# Shaping a nanobody to the strands and loops of an inhibitor I9 domain

This site asks a binder to solve two chemical problems at once: to cover exposed leucine and tryptophan side chains, and to satisfy the backbone groups and charges along a neighbouring strand and acidic loop. The target is an inhibitor I9 domain-containing protein from Dacrymycetaceae, possibly a single domain of it, and the binder is a nanobody. All structures and changes in binding described here are computed, and none has been checked by experiment.

Target sequence: MSSQKFLVLVDKSATQAQMDQTASDIESKGGKIVDTWTSALKGFSVEISPEDLKGLQSLQGSNNFISTIEPDGEVRIN

Starting nanobody: QVQLVESGGGLVQAGGSLRLSCAVSGRIRISAIIGWFRQAPGKEREFVATIVRIIDFTLYADSVKGRFTISRDTAKNMVFLQMNSLKIEDTALYYCAVLNNPNFDKLMEAEMYDYWGQGTQVTVSS

Folding the sequences together gives this model.
């Protein structure tokens, strides 16, 4: 099984405590935080296995500070 | 594997306007960041503006804020830089660039960008 990368964006109004809680939520769902951004945008780059993906996506319902969870793959533009 | 083609540069009088275009093709990350940089003769490449491809986020250098507007047409995979109220100090070679491995804390750093166009010259005369 190979892990996939996801972009987890957090509302800019989130405090550092809310960022920390969001990181814990991500990790509790099996996500591995690869990067954290706290300036121009707030959010995380997350690696996660396909088995855990639904758990990660459920955070948008349970964590009000998450604005977007997007897959971060490649596309061909012609 | 990403190609960028800038167009729309030219000669314009101070106070005038130009619209630059950047056509993007190739294999790109969904989260890619697209930016405009410029380089005047004898100076280092400086950040102008950036847009994140998949969300509604833009950032501008202080020197252009309120005068320049970056935008995108995702259907045509184009990014635009509308430049209004041009000044002589805006004269430069303007580059479009892609940051394909997103780092949102370092959007303004030219060395972070993976792919670059050839540039389009903007010359502002008095």
């Amino acid at each position: 099984m190979s892990s996939q990368k996801f972009l987890v964006l957090v509302d800019k109004s989130a405090t550092q405590a809310q960022m920390d809680q969001t990181a814990s939520d991500i990790e509790s769902k099996g996500g591995k935080i690869v990067d954290t951004w706290t300036s121009a945008l707030k959010g995380f780059s997350v690696e996660i296995s396909p088995e855990d993906l639904k758990g990660l996506q459920s955070l948008q319902g349970s964590n009000n500070f998450i604005s977007t969870i997007e897959p971060d793959g490649e596309v061909r533009i012609n | 594997q990403v190609q960028l083609v800038e167009s729309g540069g030219g000669l314009v009088q101070a106070g005038g306007s130009l619209r630059l275009s950047c056509a993007v093709s190739g294999r790109i990350r969904i989260s890619a960041i697209i930016g405009w940089f410029r380089q005047a003769p004898g100076k280092e490449r400086e950040f102008v503006a950036t847009i994140v491809r998949i969300i509604d986020f833009t950032l501008y250098a202080d020197s252009v804020k309120g005068r320049f507007t970056i935008s995108r047409d995702t259907a045509k995979n184009m990014v635009f830089l509308q430049m209004n109220s041009l000044k002589i100090e805006d004269t430069a070679l303007y580059y479009c660039a892609v940051l394909n491995n997103p780092n949102f804390d370092k959007l303004m750093e030219a060395e972070m960008y993976d792919y670059w166009g050839q540039g389009t010259q903007v010359t502002v005369s008095s």

Numbering runs sequentially along each chain and follows no antibody scheme. Mutations are always in the binder, and each candidate is made from and compared with the current lead, initially the starting nanobody.

At the outset, the binder's CDR1 pairs backbone to backbone with target Gly73, Val75 and Ile77. CDR2 lies against target Leu9, Ala40, Leu41 and Glu70, while CDR3 covers target Leu7, Trp37 and Leu41.

## 1. CDR3 position 99

Leu99→Gln is predicted to improve binding, and this candidate becomes the current lead. Neither side chain makes steady contact with the target, although binder Arg29 and Ile30 now pack against target Asp72. The benefit is presumably indirect, perhaps through the way the loops settle.

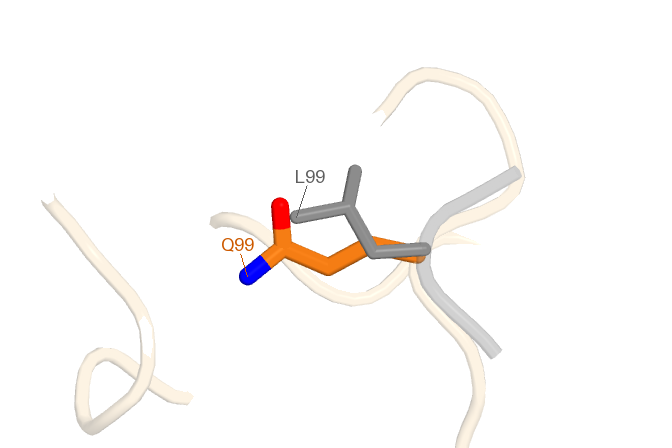
Leu99→Gln, with the old side chain gray and the new one orange; target residues, blue in these close-ups, are too distant to appear here. Throughout, dashed lines are the polar contacts of just the one model drawn; the description keeps to bonds found in a majority of the models.

## 2. Positions 26, 52, 54 and 104

Together, Gly26→Lys, Val52→Leu, Ile54→Leu and Phe104→Asn are predicted to impair binding severely. No reliable pose emerges, so the new contacts are unknown. In the current lead, Gly26 hydrogen-bonds to the backbone of target Ile77, and Phe104 covers target Leu7, Trp37 and Leu41. A small polar asparagine probably suits that hydrophobic patch poorly, but its share of the loss is uncertain.

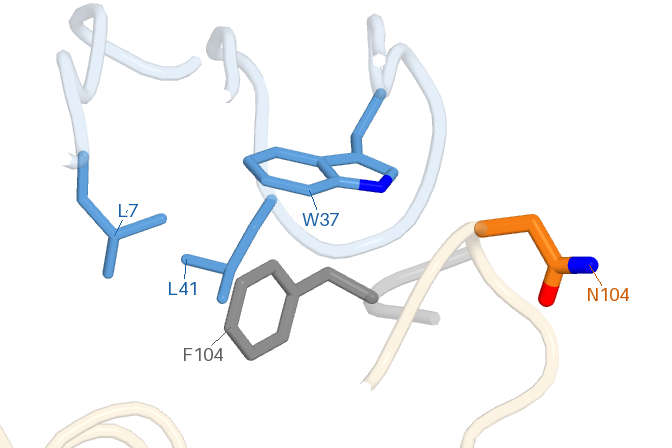
Phe104→Asn, laid onto the earlier design's pose, beside target Leu7, Trp37 and Leu41.

## 3. Positions 54, 57 and 104

A large predicted impairment follows Ile54→Leu, Phe57→Ser and Phe104→Ile. The model cannot place this candidate with confidence. It lacks both aromatic rings that rest on target Leu41, with Phe57 also covering target Ala40, so lost hydrophobic coverage is a plausible cause.

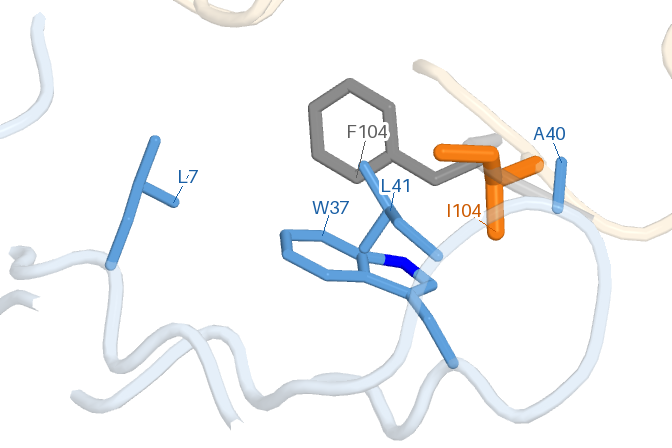
Phe104→Ile with target Leu7, Trp37, Ala40 and Leu41.

## 4. CDR1 position 29

Arg29→Tyr is predicted to impair binding. Tyrosine packs along target Asp72, Gly73 and Glu74 but cannot replace arginine's salt bridge to Asp72, and binder Ile30 also loses touch with that aspartate. The charge pair appears to be worth more than relief from the nearby positive charge of target Lys5.

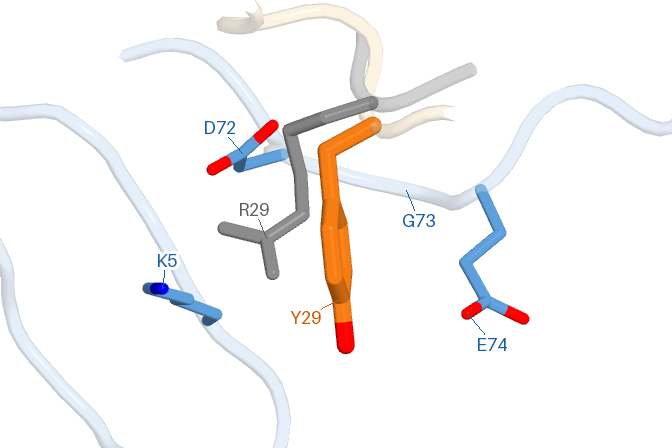
Arg29→Tyr with target Lys5, Asp72, Gly73 and Glu74.

## 5. Positions 27, 30 and 31

The combination of Arg27→His, Ile30→Asn and Ser31→His is expected to impair binding. His27 rests on target Arg76 and gives up the salt bridge to target Glu74. Asn30 keeps the backbone bond to target Gly73 but loses isoleucine's packing. His31 hydrogen-bonds to target Glu70 and Asp72, which apparently does not compensate.

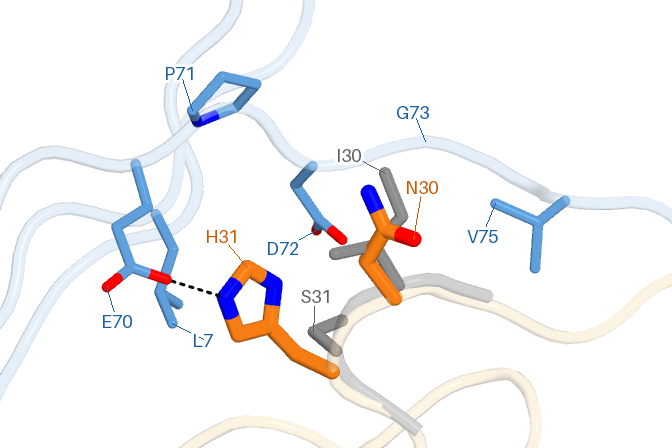
Ile30→Asn and Ser31→His beside target Leu7, Glu70 to Gly73, and Val75.

## 6. Positions 30, 52, 103 and 108

With Ile30→Ser, Val52→Ala, Asn103→Asp and Met108→Glu, binding is predicted to improve, and all four mutations pass into the current lead. Ser30 trades packing for hydrogen bonds to the backbone of target Pro71 and Gly73. Binder Arg29 and Ser31 engage target Asp72 more closely, although Phe104 leaves target Leu7. The other mutated positions have little or no target contact. A small hydroxyl fitting the loop backbone is the likeliest explanation, but it is not tested alone.

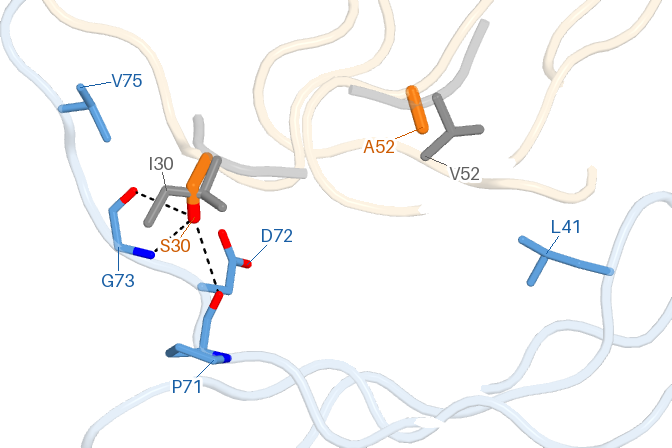
Ile30→Ser and Val52→Ala with target Leu41, Pro71 to Gly73, and Val75.

## 7. Positions 31, 55 and 57

Ser31→Asn, Ile55→Tyr and Phe57→Ile are predicted to impair binding greatly. Asn31 still touches target Leu7 but loses serine's hydrogen bonds to target Asp72, and binder Arg29 loses its bond to that residue's backbone. Tyr55 adds contacts with target Leu41 and Glu70, while Ile57 keeps the phenylalanine's partners. The weakened network around Asp72 may outweigh these additions.

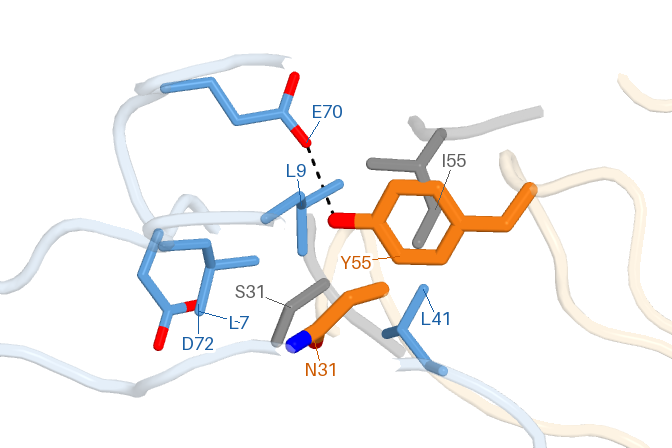
Ile55→Tyr and Ser31→Asn with target Leu7, Leu9, Leu41, Glu70 and Asp72.

## 8. Positions 30, 54 and 104

Predicted binding is impaired by Ser30→Asn, Ile54→Leu and Phe104→Leu. Leu54 packs more fully on target Leu7 and Glu70, and Leu104 still reaches target Trp37 and Leu41. Asn30, however, retains only the backbone pairing with target Gly73, suggesting that polarity alone cannot replace serine's fit.

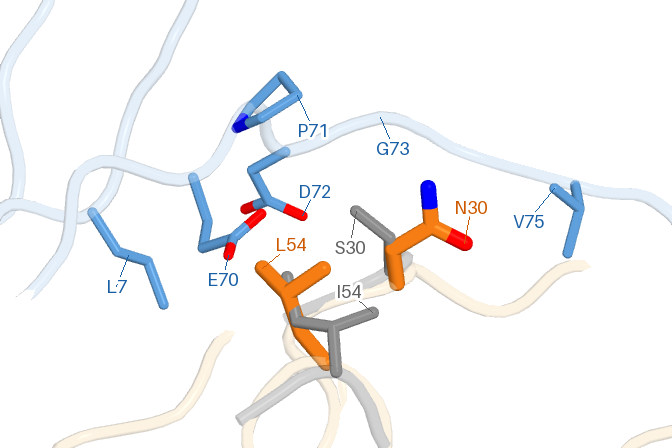
Ser30→Asn and Ile54→Leu near target Leu7, Glu70 to Gly73, and Val75.

## 9. Positions 30, 54 and 105

Ser30→Arg, Ile54→Val and Asp105→Asn leave predicted binding essentially unchanged, so the current lead stays. Arg30 preserves the bond to the backbone of target Pro71 and adds a salt bridge to target Glu70, on which Val54 packs. Like aspartate, Asn105 bonds to the backbone of target Thr38 and Ser39, and it also reaches Thr36. Hydrogen bonding may therefore matter more than charge at position 105.

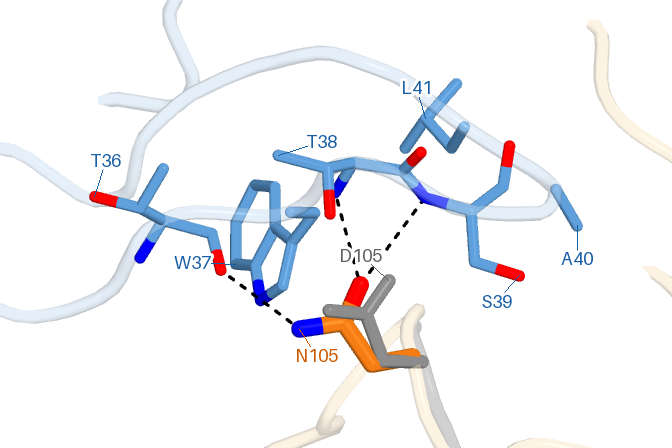
Asp105→Asn against target Thr36 to Leu41.

## 10. Positions 28, 54 and 106

Ile28→Leu, Ile54→Thr and Lys106→Arg are predicted to improve binding, making this candidate the current lead. Leu28 keeps the backbone bond to target Val75 but no longer packs on target Ile77. Thr54 drops the marginal contacts of isoleucine, and position 106 remains clear of the target. These contacts do not explain the gain.

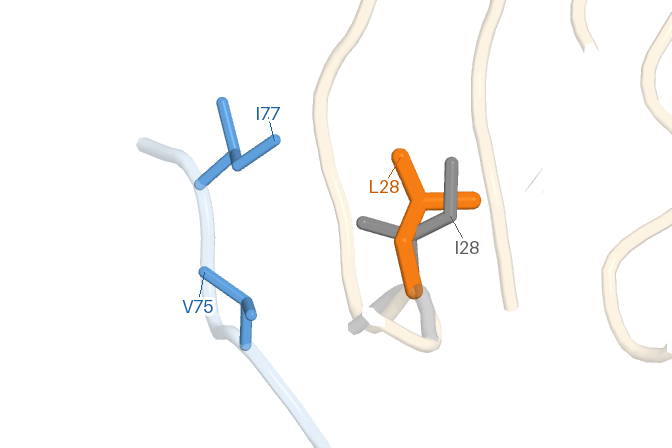
Ile28→Leu beside target Val75 and Ile77.

## 11. Positions 28, 30, 32 and 101

The set Leu28→Ile, Ser30→Leu, Ala32→Ser and Asn101→Lys is predicted to impair binding. Ile28 regains target Ile77, and Leu30 packs on target Gly73 and Val75, while Ser32 and Lys101 make no steady contact. Serine's side-chain hydrogen bonds disappear, however, as does binder Arg29's packing on target Asp72 and Gly73. Hydrophobic contact seems a poor exchange here.

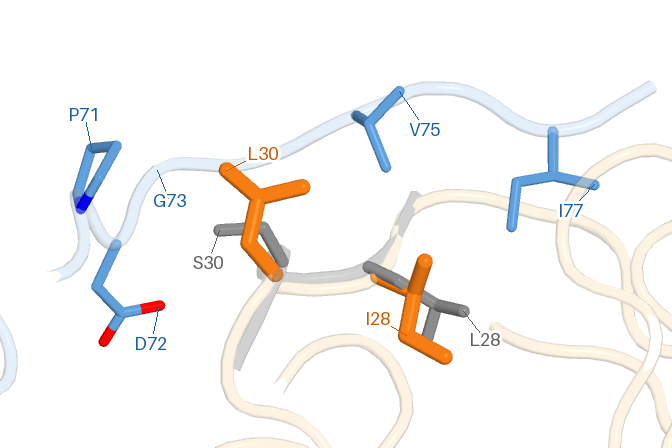
Ser30→Leu and Leu28→Ile with target Pro71 to Gly73, Val75 and Ile77.

## 12. Positions 28, 57 and 104

Leu28→Met, Phe57→Gly and Phe104→Met bring a severe predicted impairment. Met28 reaches target Ile77 and Met104 retains target Trp37 and Leu41, but Gly57 uncovers target Ala40 and only grazes Leu41. Binder Ser25 and Arg29 also lose packing. The missing ring at position 57 is a likely contributor.

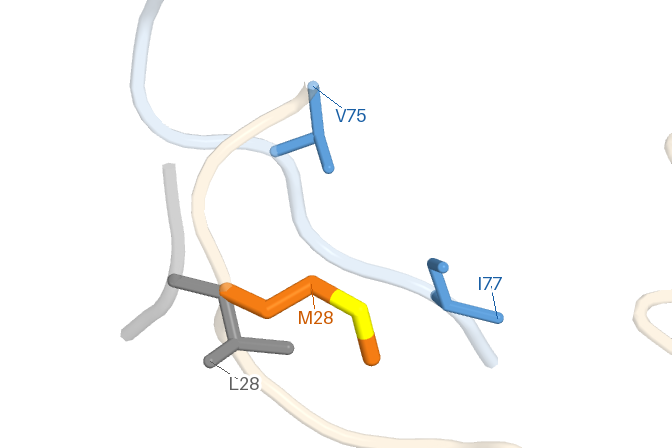
Leu28→Met beside target Val75 and Ile77.

## 13. Positions 29, 31 and 101

Binding is expected to be strongly impaired by Arg29→Pro, Ser31→Thr and Asn101→Arg. Proline forfeits the salt bridge and hydrogen bond to target Asp72, and it has no backbone NH to offer in strand pairing. Thr31 keeps only part of serine's bonding to Asp72, while Arg101 brings positive charge near target Lys5. Each could contribute.

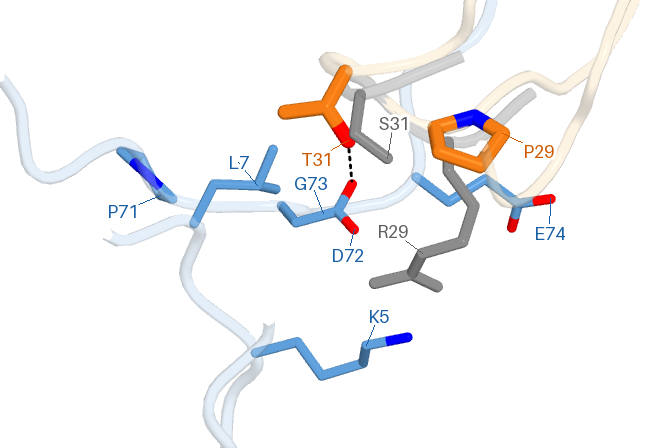
Arg29→Pro and Ser31→Thr with target Lys5, Leu7 and Pro71 to Glu74.

## 14. Positions 30, 102, 103 and 104

Ser30→Asp, Pro102→Ala, Asp103→Glu and Phe104→Tyr are together predicted to impair binding. Asp30 bonds to target Asp72 and Gly73 but loses target Pro71, and Glu103 approaches target Asp35. Ala102 and Tyr104 keep the earlier contacts. Placing carboxylates near acidic target residues may be the cost.

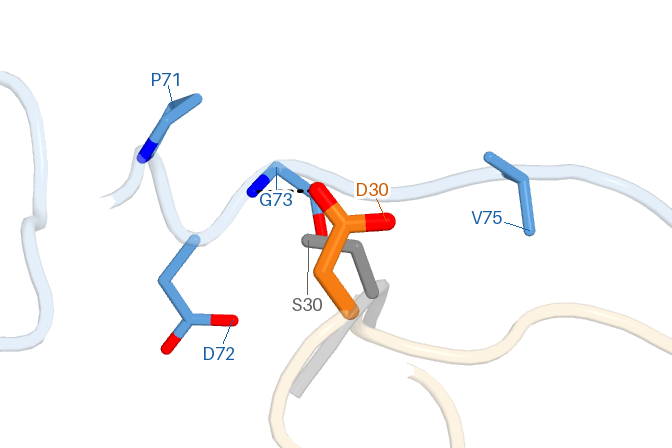
Ser30→Asp against target Pro71 to Gly73 and Val75.

## 15. Positions 27, 28, 57 and 105

For Arg27→Gly, Leu28→Gly, Phe57→Arg and Asp105→Asn, the predicted impairment is large. No dependable pose is found. The glycines remove the salt bridge to target Glu74 and may loosen the paired strand, while arginine replaces a hydrophobic ring with a charge. Asn105, tolerated in candidate 9, is a less likely cause.

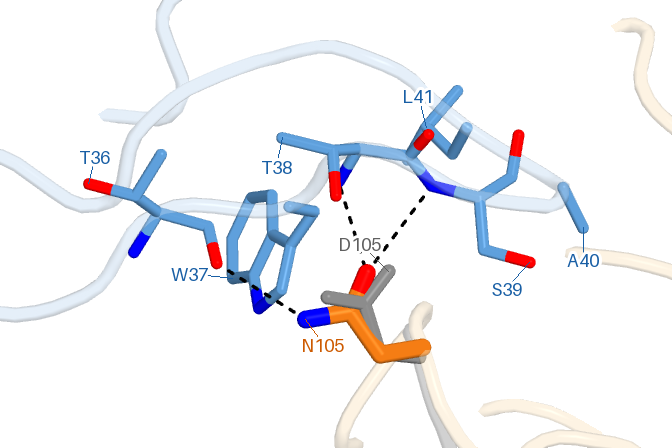
Asp105→Asn with target Thr36 to Leu41.

## 16. Positions 26, 29 and 55

Gly26→Asp, Arg29→Asp and Ile55→Leu are predicted to impair binding sharply. The placement is too uncertain to read new contacts. Asp29 would face its former partner, target Asp72, with a like charge. The other mutations could disturb the backbone bond to target Ile77 and the packing on target Leu7, Leu9 and Glu70.

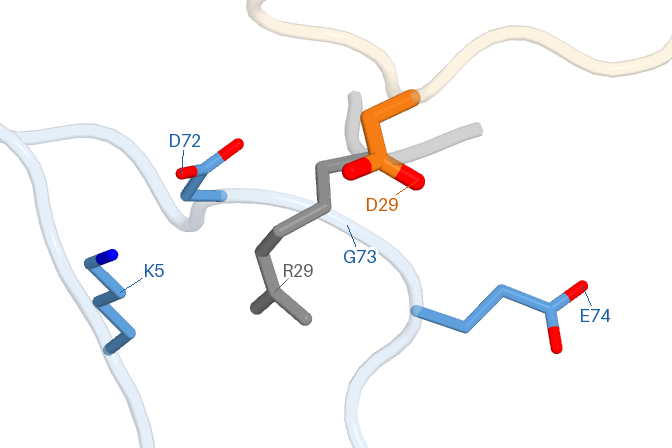
Arg29→Asp with target Lys5, Asp72, Gly73 and Glu74.

## What the target asks of a binder

The best design is candidate 10, which accumulates the mutations of candidates 1, 6 and 10. Its interface is modelled with confidence, and it is predicted to bind far better than the starting nanobody.

Final sequence: QVQLVESGGGLVQAGGSLRLSCAVSGRLRSSAIIGWFRQAPGKEREFVATIARTIDFTLYADSVKGRFTISRDTAKNMVFLQMNSLKIEDTALYYCAVQNNPDFDRLEEAEMYDYWGQGTQVTVSS

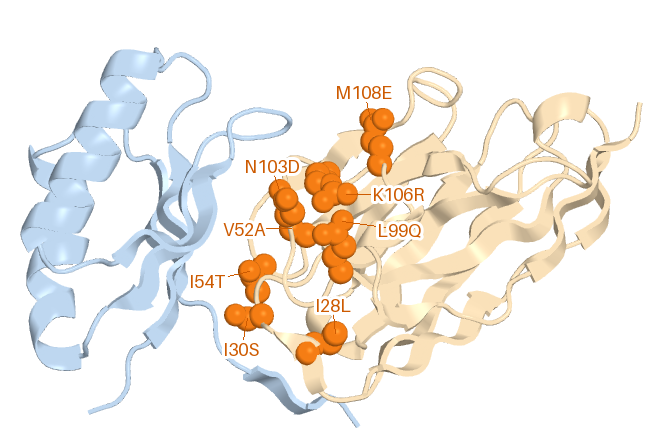
The final complex, with the target pale blue, the binder pale orange and side chains that differ from the start as orange spheres.

The predictions favor a CDR1 that pairs through binder Gly26, Leu28 and Ser30 with the backbone of target Ile77, Val75 and Gly73. Binder Arg27 and Arg29 supply positive charges for target Glu74 and Asp72, with the evidence clearest for Arg29, and the small hydroxyl of Ser31 also holds Asp72. Position 30 does best with a side chain that can bond to the backbone of target Pro71, as serine and arginine do.

On the hydrophobic side, the favored designs keep binder Ile55 on target Leu7 and Leu9, Phe57 on target Ala40 and Leu41, and Phe104 on target Trp37 and Leu41. Every candidate that replaces one of these fares worse, though always with other mutations present. Binder position 105 accepts aspartate or asparagine against the backbone of target Thr38 and Ser39.

The predictions argue against removing the CDR1 arginines, shedding the aromatic rings, placing like charges together, or adding packing at the expense of the hydrogen bonds around target Asp72.